The target was FlgN, a bacterial chaperone that helps export proteins of the flagellum; the sequence used may be only one domain of it. The binder was a 94-residue minibinder with two helices joined by a loop.

Target sequence: MSPPLRQEFTQALADVQGEMRQGLEQLAQVLEAERAALDGGDIEALDRAGARKQALMQQLEQLDAERRLLAREQPQAPAGPDPDWTAIVQSLQHCHRLNQRNGGIVGQRLQLVRQALAVLTGADSDSGLYDRSGELHAGARSRPLAAA

Starting binder: MKKKKKKKKKKKKSKKDKKKKKKLEKKLLKELFFLALAQANFFKIMIKFIKSILEYDDDDDDDDDDLYKTILESSEKMEEFEEEAEKVKKLLKE

A model of the two together, with the target as the first chain:
């Protein structure tokens, strides 16, 4: 591989990693906005944060795929730790912790909603939508979820 | 006339309670769908990205065990939430 071409691949890899760091920083901001939407019960803000989170995750997955391709074109990769990659991993772990916090909030609300539905539908008939443990009855609906 | 008024008022209150109950149920189903979908979609996306990182940086690091546990728990939760979201989506489409 010629020196100018090797320099182009090294710069392209650095650029992709920079974009990944920016994406992870934006993801952390979206995860905080998601928490605020969950705390406030703001469905529209939650939906917007979820759509942005999904877009950022798709972008990060594509950037990671590009990074792997570029790294493969440089088979003499150093054996030591890469501080740029270490920072990316740390940022991902940070976003994972924020997401676990938000997931806990969502999980608690899901459990309450499931239990409320089980009581609401179970008190009406034997074929309630959810049982008392909050599990959805597959194929057990004997009457429509009515707007009547 | 007093008995008739009381019986009519009780019947009207019971019909009002049924309407309120059905409205609450629909609201809860909409929340359930959204929350389940948000959880499933996030866990699915994060699991794929974490697996990608682990396969690239599979070092013998002390943090490995915690990441491996997180992947397993997230995969199980993702499947559970995906199933629930799909079932609730079908109920909401009626």
């Amino acid at each position: 591989m010629s020196p100018p071409l090797r320099q182009e691949f090294t710069q392209a890899l650095a650029d992709v990693q920079g974009e990944m760091r920016q994406g992870l920083e934006q993801l952390a901001q979206v995860l905080e906005a998601e928490r605020a939407a969950l705390d406030g019960g703001d469905i529209e803000a939650l939906d917007r944060a979820g759509a942005r989170k999904q877009a950022l995750m798709q972008q990060l997955e594509q950037l990671d795929a590009e990074r792997r391709l570029l790294a493969r074109e440089q088979p003499q990769a150093p054996a030591g730790p890469d501080p740029d990659w270490t920072a990316i991993v740390q940022s991902l772990q940070h976003c994972h912790r924020l997401n676990q916090r938000n997931g806990g909030i969502v999980g608690q609300r899901l459990q309450l909603v499931r239990q409320a539905l089980a009581v609401l539908t179970g008190a009406d008939s034997d074929s309630g939508l959810y049982d008392r443990s909050g599990e959805l009855h597959a194929g057990a609906r004997s009457r429509p979820l009515a707007a009547a | 006339m007093k008995k008739k008024k009381k019986k009519k008022k009780k019947k009207k209150k019971s019909k009002k309670d049924k309407k309120k109950k059905k409205k609450l149920e629909k609201k809860l189903l909409k929340e359930l769908f959204f929350l389940a979908l948000a959880q499933a979609n996030f866990f699915k996306i994060m699991i794929k990205f974490i697996k990608s990182i682990l396969e690239y940086d599979d070092d013998d690091d002390d943090d490995d065990d915690d990441l491996y546990k997180t992947i397993l728990e997230s995969s199980e939760k993702m499947e559970e939430f995906e199933e629930e979201a799909e079932k609730v989506k079908k109920l909401l489409k009626e």

The site on the target was mostly helical. Leucines and other apolar residues ran through it, including L27, L31, M57, L60, V89, L92, L110, V113 and L117. Polar residues (H96, N99, Q100) and two glycines (G103, G104) lay among them, with charged residues such as E34, E61, D64, R68 and R114 in the same surface.

In the starting model, binder helix 1 supplied most of the contacts. Binder L28 and L29 met target L117, F42 met K53 and N99, and F49 sat among M20, M57, L60, E61, D64 and L92. Binder K21 paired with target D124, and on helix 2 binder E84 formed a salt bridge with target R114. Every structure and binding effect given here was computed, not measured: plausible, but only a prediction.

## Variant 1: M46L + L91F

This variant changed one residue on each binder helix. M46, on helix 1, rested against target H96; L91, on helix 2, had no lasting contact with the target. Predicted binding was unchanged, and the starting design remained the running best. L46 kept the contact with H96, and F91 still made none. Elsewhere, binder I53 lost W85 and T70 lost H96, while E31 gained I43. Methionine and leucine are both apolar and similar in size, which probably explains the tolerance at 46.

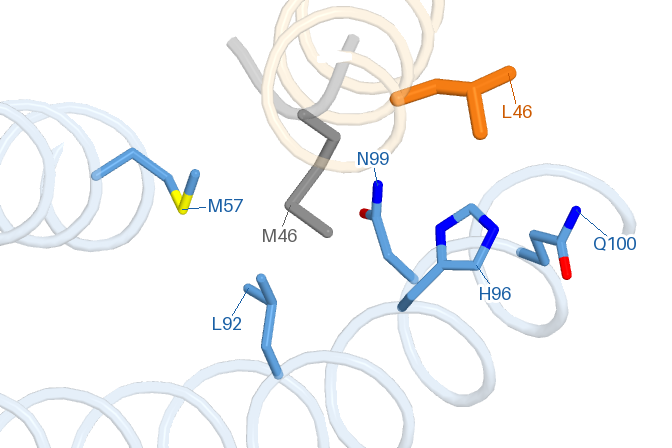
Close-up of M46L, with the old side chain in gray, the new one in orange, and target residues M57, L92, H96, N99 and Q100 in blue. Dashes in these pictures mark polar contacts in a single prediction; the discussion ignores those that don't recur across predictions.

## Variant 2: E25V + F81I

E25, on binder helix 1, made only slight contact with target L117, L120 and T121. F81, on helix 2, lay against target L110. With both substitutions in place, predicted binding was improved, and the pair was carried forward as the running best. V25 now sat firmly against L117 and L120, and I81 met G103 instead of L110. The binder also shifted: K26 and L29 gained contacts around L117, V113 and R114, while K21 lost its hydrogen bond to the backbone of L120. An apolar valine probably suits the two leucines better than a charged glutamate, though the pair was never split.

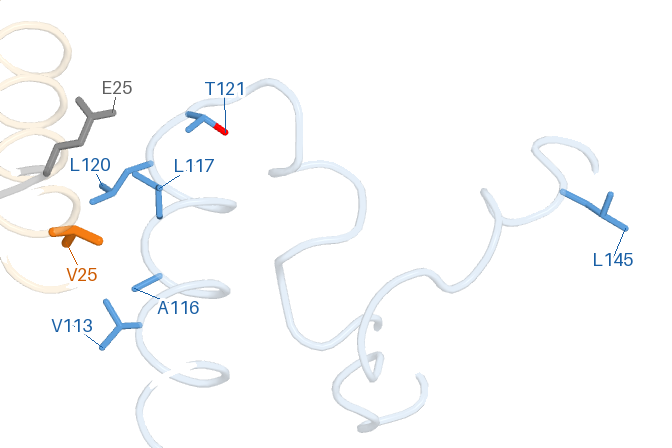
Close-up of E25V, showing target residues V113, A116, L117, L120, T121 and L145.

## Variant 3: K8P

K8 belonged to the lysine-rich start of binder helix 1 and had no lasting contact with the target. Replacing it with proline left predicted binding unchanged, so the running best stood. P8 made no contact either. Proline usually disturbs a helix, but here the change was probably too far from the interface to matter.

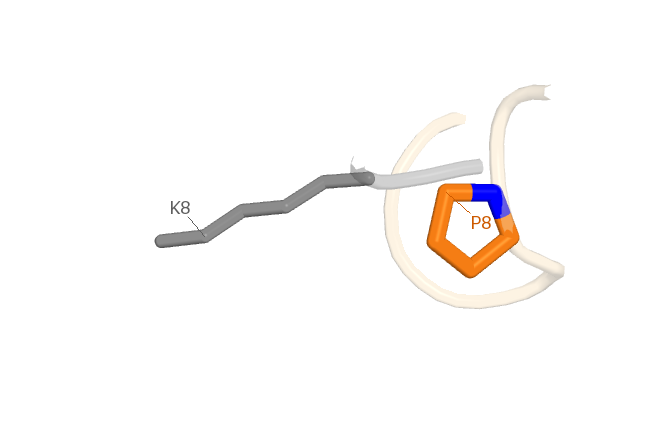
Close-up of K8P, with the old binder laid onto the new pose and no target residue close enough to be drawn.

## Variant 4: E31D + E73R

Both binder glutamates sat at the margin of the interface: E31, on helix 1, brushed target I43, and E73, on helix 2, brushed target Q100. Neither substitution moved the prediction, and binding came out unchanged, with nothing carried forward. D31 and R73 both lost those slight contacts. Since there was little to lose, the flat result is unsurprising, even with a reversal of charge at 73.

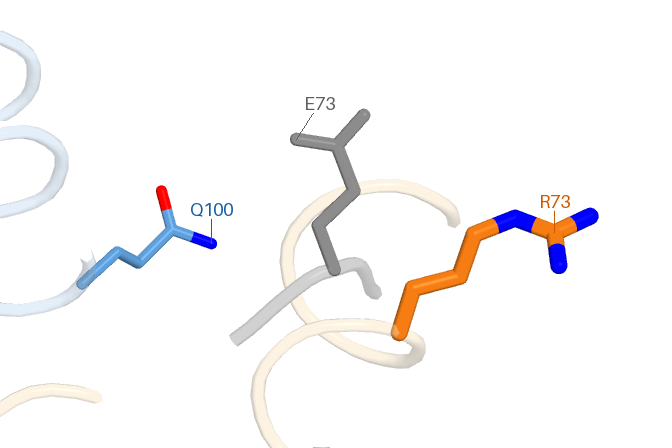
Close-up of E73R, showing target residue Q100.

## Variant 5: Q39M

Q39 sat mid-interface on binder helix 1, hydrogen-bonded to target E34 and in contact with V106. Methionine here left predicted binding strongly reduced, and Q39 was retained. M39 still touched V106, but the hydrogen bond to E34 was gone and the binder settled in a different pose. The likely reason is that methionine's apolar side chain cannot replace glutamine's polar link to E34.

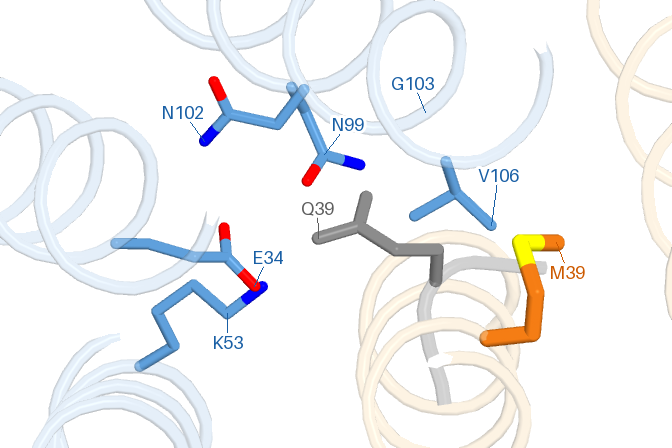
Close-up of Q39M, showing target residues E34, K53, N99, N102, G103 and V106.

## Variant 6: L32F

L32, on binder helix 1, nestled against target R109, L110 and V113. The substitution put a larger aromatic side chain in its place. Predicted binding was reduced by a wide margin, and the running best kept its leucine. F32 held R109 and L110 but lost V113. Nearby, binder A36 lost L110, Q39 exchanged V106 for G103, and F43 exchanged G103 for H96. The bulkier ring may simply fit this spot poorly.

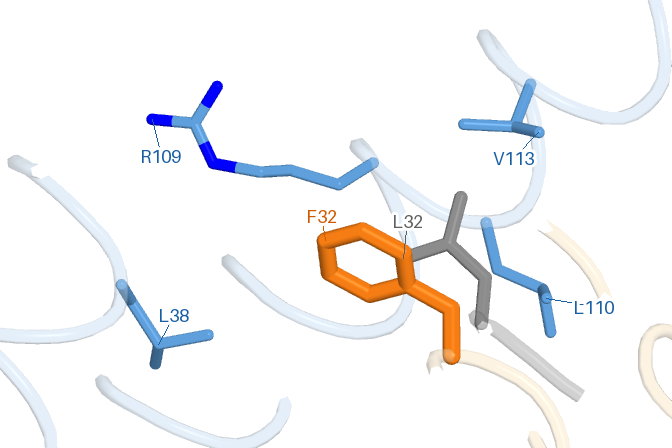
Close-up of L32F, showing target residues L38, R109, L110 and V113.

## Variant 7: M46T + I47S

This variant made two neighboring residues on binder helix 1 smaller and more polar. M46 lay against target M57, C95 and H96, while I47 only grazed H96. The outcome was a draw: predicted binding was unchanged, and neither substitution was kept. T46 gave up the apolar contacts but hydrogen-bonded to target E61; S47 touched nothing steadily. The pose shifted as well. Binder E31 gained a salt bridge with R109, while V25 and K26 lost L117. These gains and losses may have cancelled out.

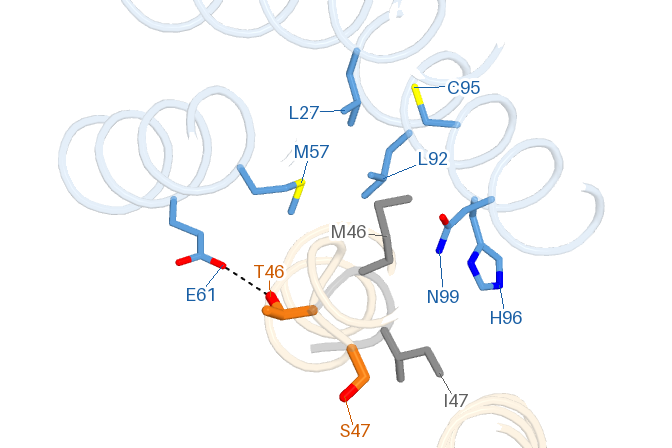
Close-up of M46T and I47S, showing target residues L27, M57, E61, L92, C95, H96 and N99.

## Variant 8: F42M + F49L

Two phenylalanines on binder helix 1 were replaced together. F42 met target K53, M57 and N99; F49 met M57, L60, E61, D64 and L92. Predicted binding was reduced, and both phenylalanines stayed in the running best. M42 lost K53 but reached L27 and L31, whereas L49 kept only D64 and L92. Leucine's smaller side chain probably filled less of the F49 site, but the two effects cannot be separated.

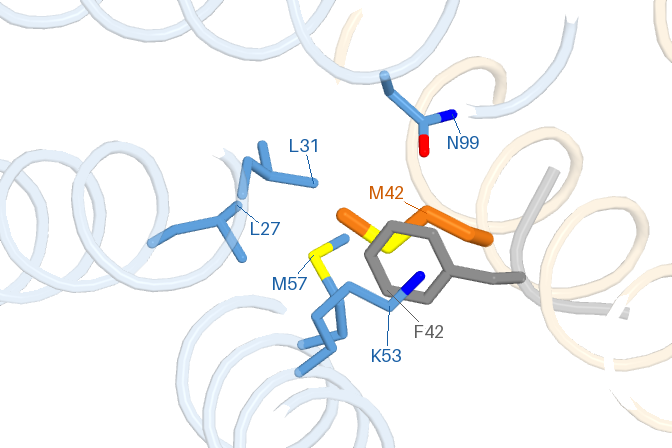
Close-up of F42M, showing target residues L27, L31, K53, M57 and N99.

## Variant 9: E84D

E84, on binder helix 2, rested against target L110 in the running best. Shortening it to aspartate left predicted binding unchanged, and glutamate was kept. D84 formed a salt bridge with target R114, while binder A36 lost its contact with L110. Both side chains carry a negative charge, which plausibly suits the neighborhood of R114.

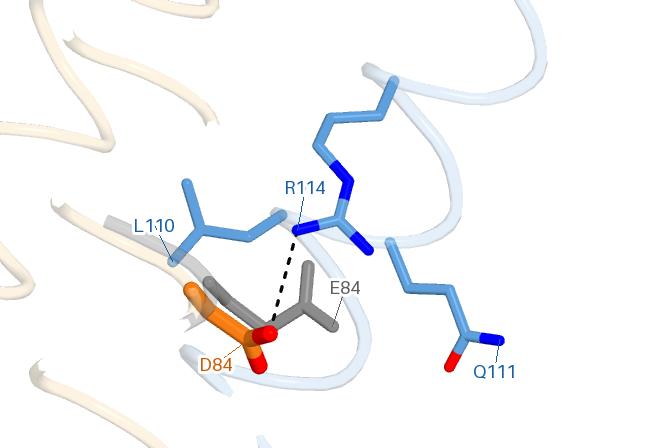
Close-up of E84D, showing target residues L110, Q111 and R114.

## Variant 10: D63Q

D63 lay near the start of binder helix 2, in an aspartate-rich stretch, and had no steady contact with the target. With glutamine there, predicted binding was improved, and D63Q joined E25V and F81I in the running best. Q63 hydrogen-bonded to target T86 and rested against V89. Binder F42 also gained L27, and M46 gained N99. Glutamine's longer, uncharged polar side chain probably made the new contacts possible, and as a single substitution this result belongs to position 63 alone.

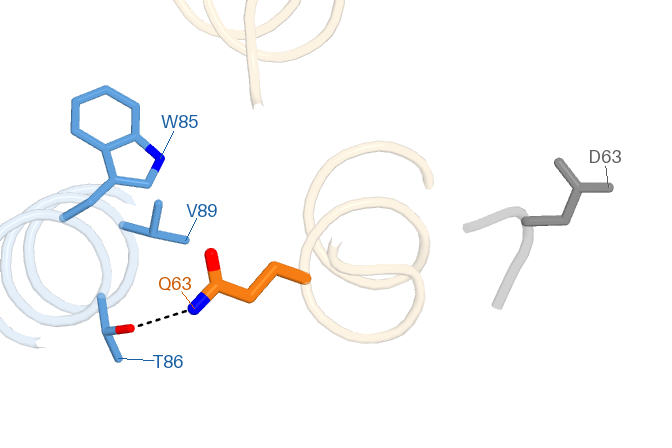
Close-up of D63Q, with the old binder laid onto the new pose and target residues W85, T86 and V89 shown.

## Variant 11: L32G + F42M

Here two helix 1 positions were revisited together. L32 met target R109, L110 and V113, and F42 met L27, K53, M57 and N99. Predicted binding was reduced, so both original residues stayed. G32 had only faint contact with V106 and L110, while M42 kept all its partners except K53. Binder A36 and Q39 also lost contacts, with L110 and V106. Glycine has no side chain to fill the space leucine left, a likely part of the loss, though the share due to F42M is unknown.

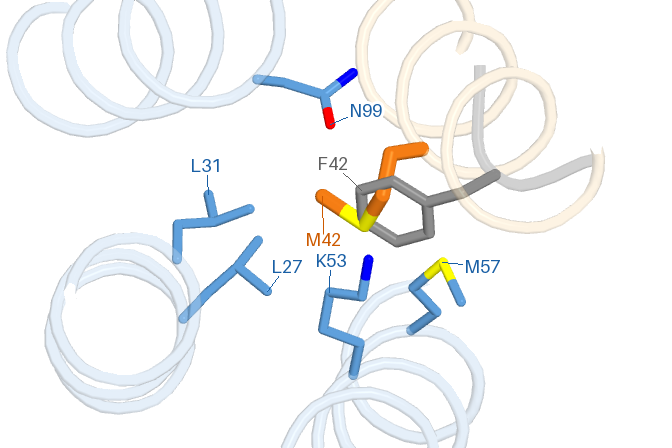
Close-up of F42M in this variant, showing target residues L27, L31, K53, M57 and N99.

## Variant 12: K9N + D65I

K9, near the start of binder helix 1, and D65, early in helix 2, both lacked lasting contact with the target. Together the substitutions gave improved predicted binding, and both were carried forward. Yet N9 and I65 did not touch the target steadily either. The contacts do not explain the gain, nor show which substitution mattered.

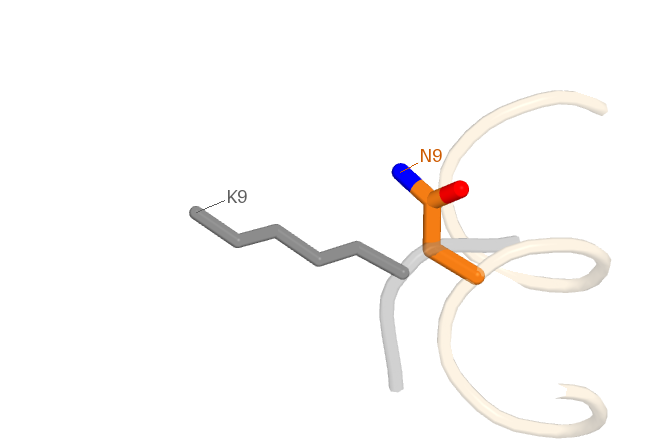
Close-up of K9N, with no target residue close enough to be drawn.

## Variant 13: K13Y + D57L

K13, on binder helix 1, was clear of the target; D57, in the loop, only skimmed target W85. Predicted binding was reduced, and the running best did not change. Y13 made no steady contact, and L57 skimmed W85 just as D57 had. Elsewhere, binder M46 lost N99 and F49 lost D64. Those losses may have contributed, but nothing at the two changed positions accounts for the result.

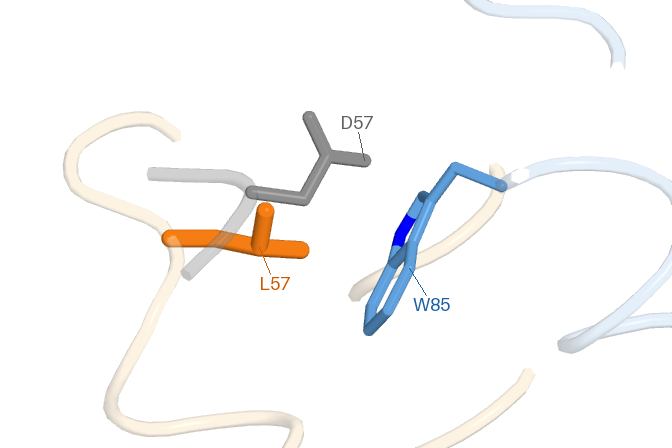
Close-up of D57L, showing target residue W85.

## Variant 14: S52K + K77S

S52, on binder helix 1, had light contact with target D64 and R68, and K77, on helix 2, lay against target Q100. The variant moved a lysine onto one helix and removed one from the other. Predicted binding was strongly reduced, and neither substitution was retained. The model gave no placement reliable enough to read new contacts from, so the cause stays open and cannot be assigned to either position.

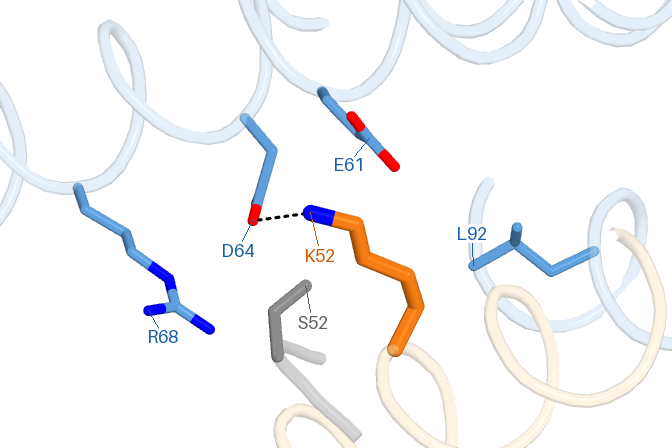
Close-up of S52K, showing target residues E61, D64, R68 and L92.

## Variant 15: A85S

A85, on binder helix 2, made slight contact with target L110. Serine, only a little larger but polar, took its place. Predicted binding fell sharply, and alanine was kept. S85 had no lasting contact, and the binder adopted a different pose. Serine's polarity may be unwelcome here, but so small a lost contact does not by itself explain so large an effect.

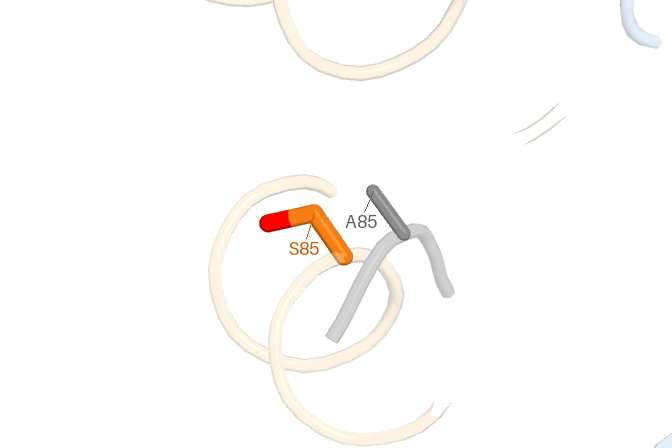
Close-up of A85S, with the old binder laid onto the new pose and no target residue close enough to be drawn.

## The final design

The best design overall carried K9N, E25V, D63Q, D65I and F81I. Its predicted binding was far better than that of the start, and its modelled interface was confident.

Final binder: MKKKKKKKNKKKKSKKDKKKKKKLVKKLLKELFFLALAQANFFKIMIKFIKSILEYDDDDDDQDIDLYKTILESSEKMEEIEEEAEKVKKLLKE

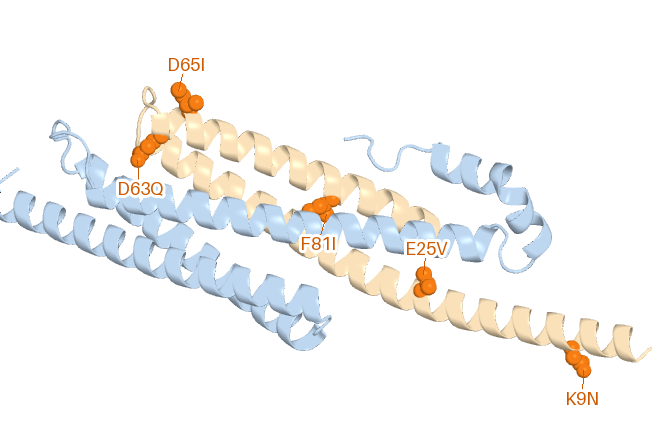
The whole final complex, with the target in pale blue, the binder in pale orange, and the side chains that differ from the start as orange spheres.

## What this target wants from a binder

The predictions favor a largely apolar helix 1. Binder V25, L28, L29 and L32 cover target V113, L117 and their neighbors, while F42, F43, M46 and F49 continue across M57, L92 and N99. Position 32 favors leucine: phenylalanine did much worse alone, and glycine did worse alongside F42M. Large aromatics look preferable at 42 and 49, but replacements there were tried only in combination. Position 46 is more forgiving, accepting leucine or threonine, each tested with a second substitution.

A few polar contacts also seem to matter. Glutamine is favored at 39, facing target E34, and at 63, near T86 and V89. An acid at 84 suits target R114, and aspartate served as well as glutamate. Valine at 25 and isoleucine at 81 are favored as a pair.

The predictions advise against methionine at 39, phenylalanine at 32 and serine at 85. They also caution against combining S52K with K77S, although which one does the harm is unresolved. Finally, the benefit of K9N with D65I is a reminder that positions away from the target can shift a prediction for reasons the contacts do not show.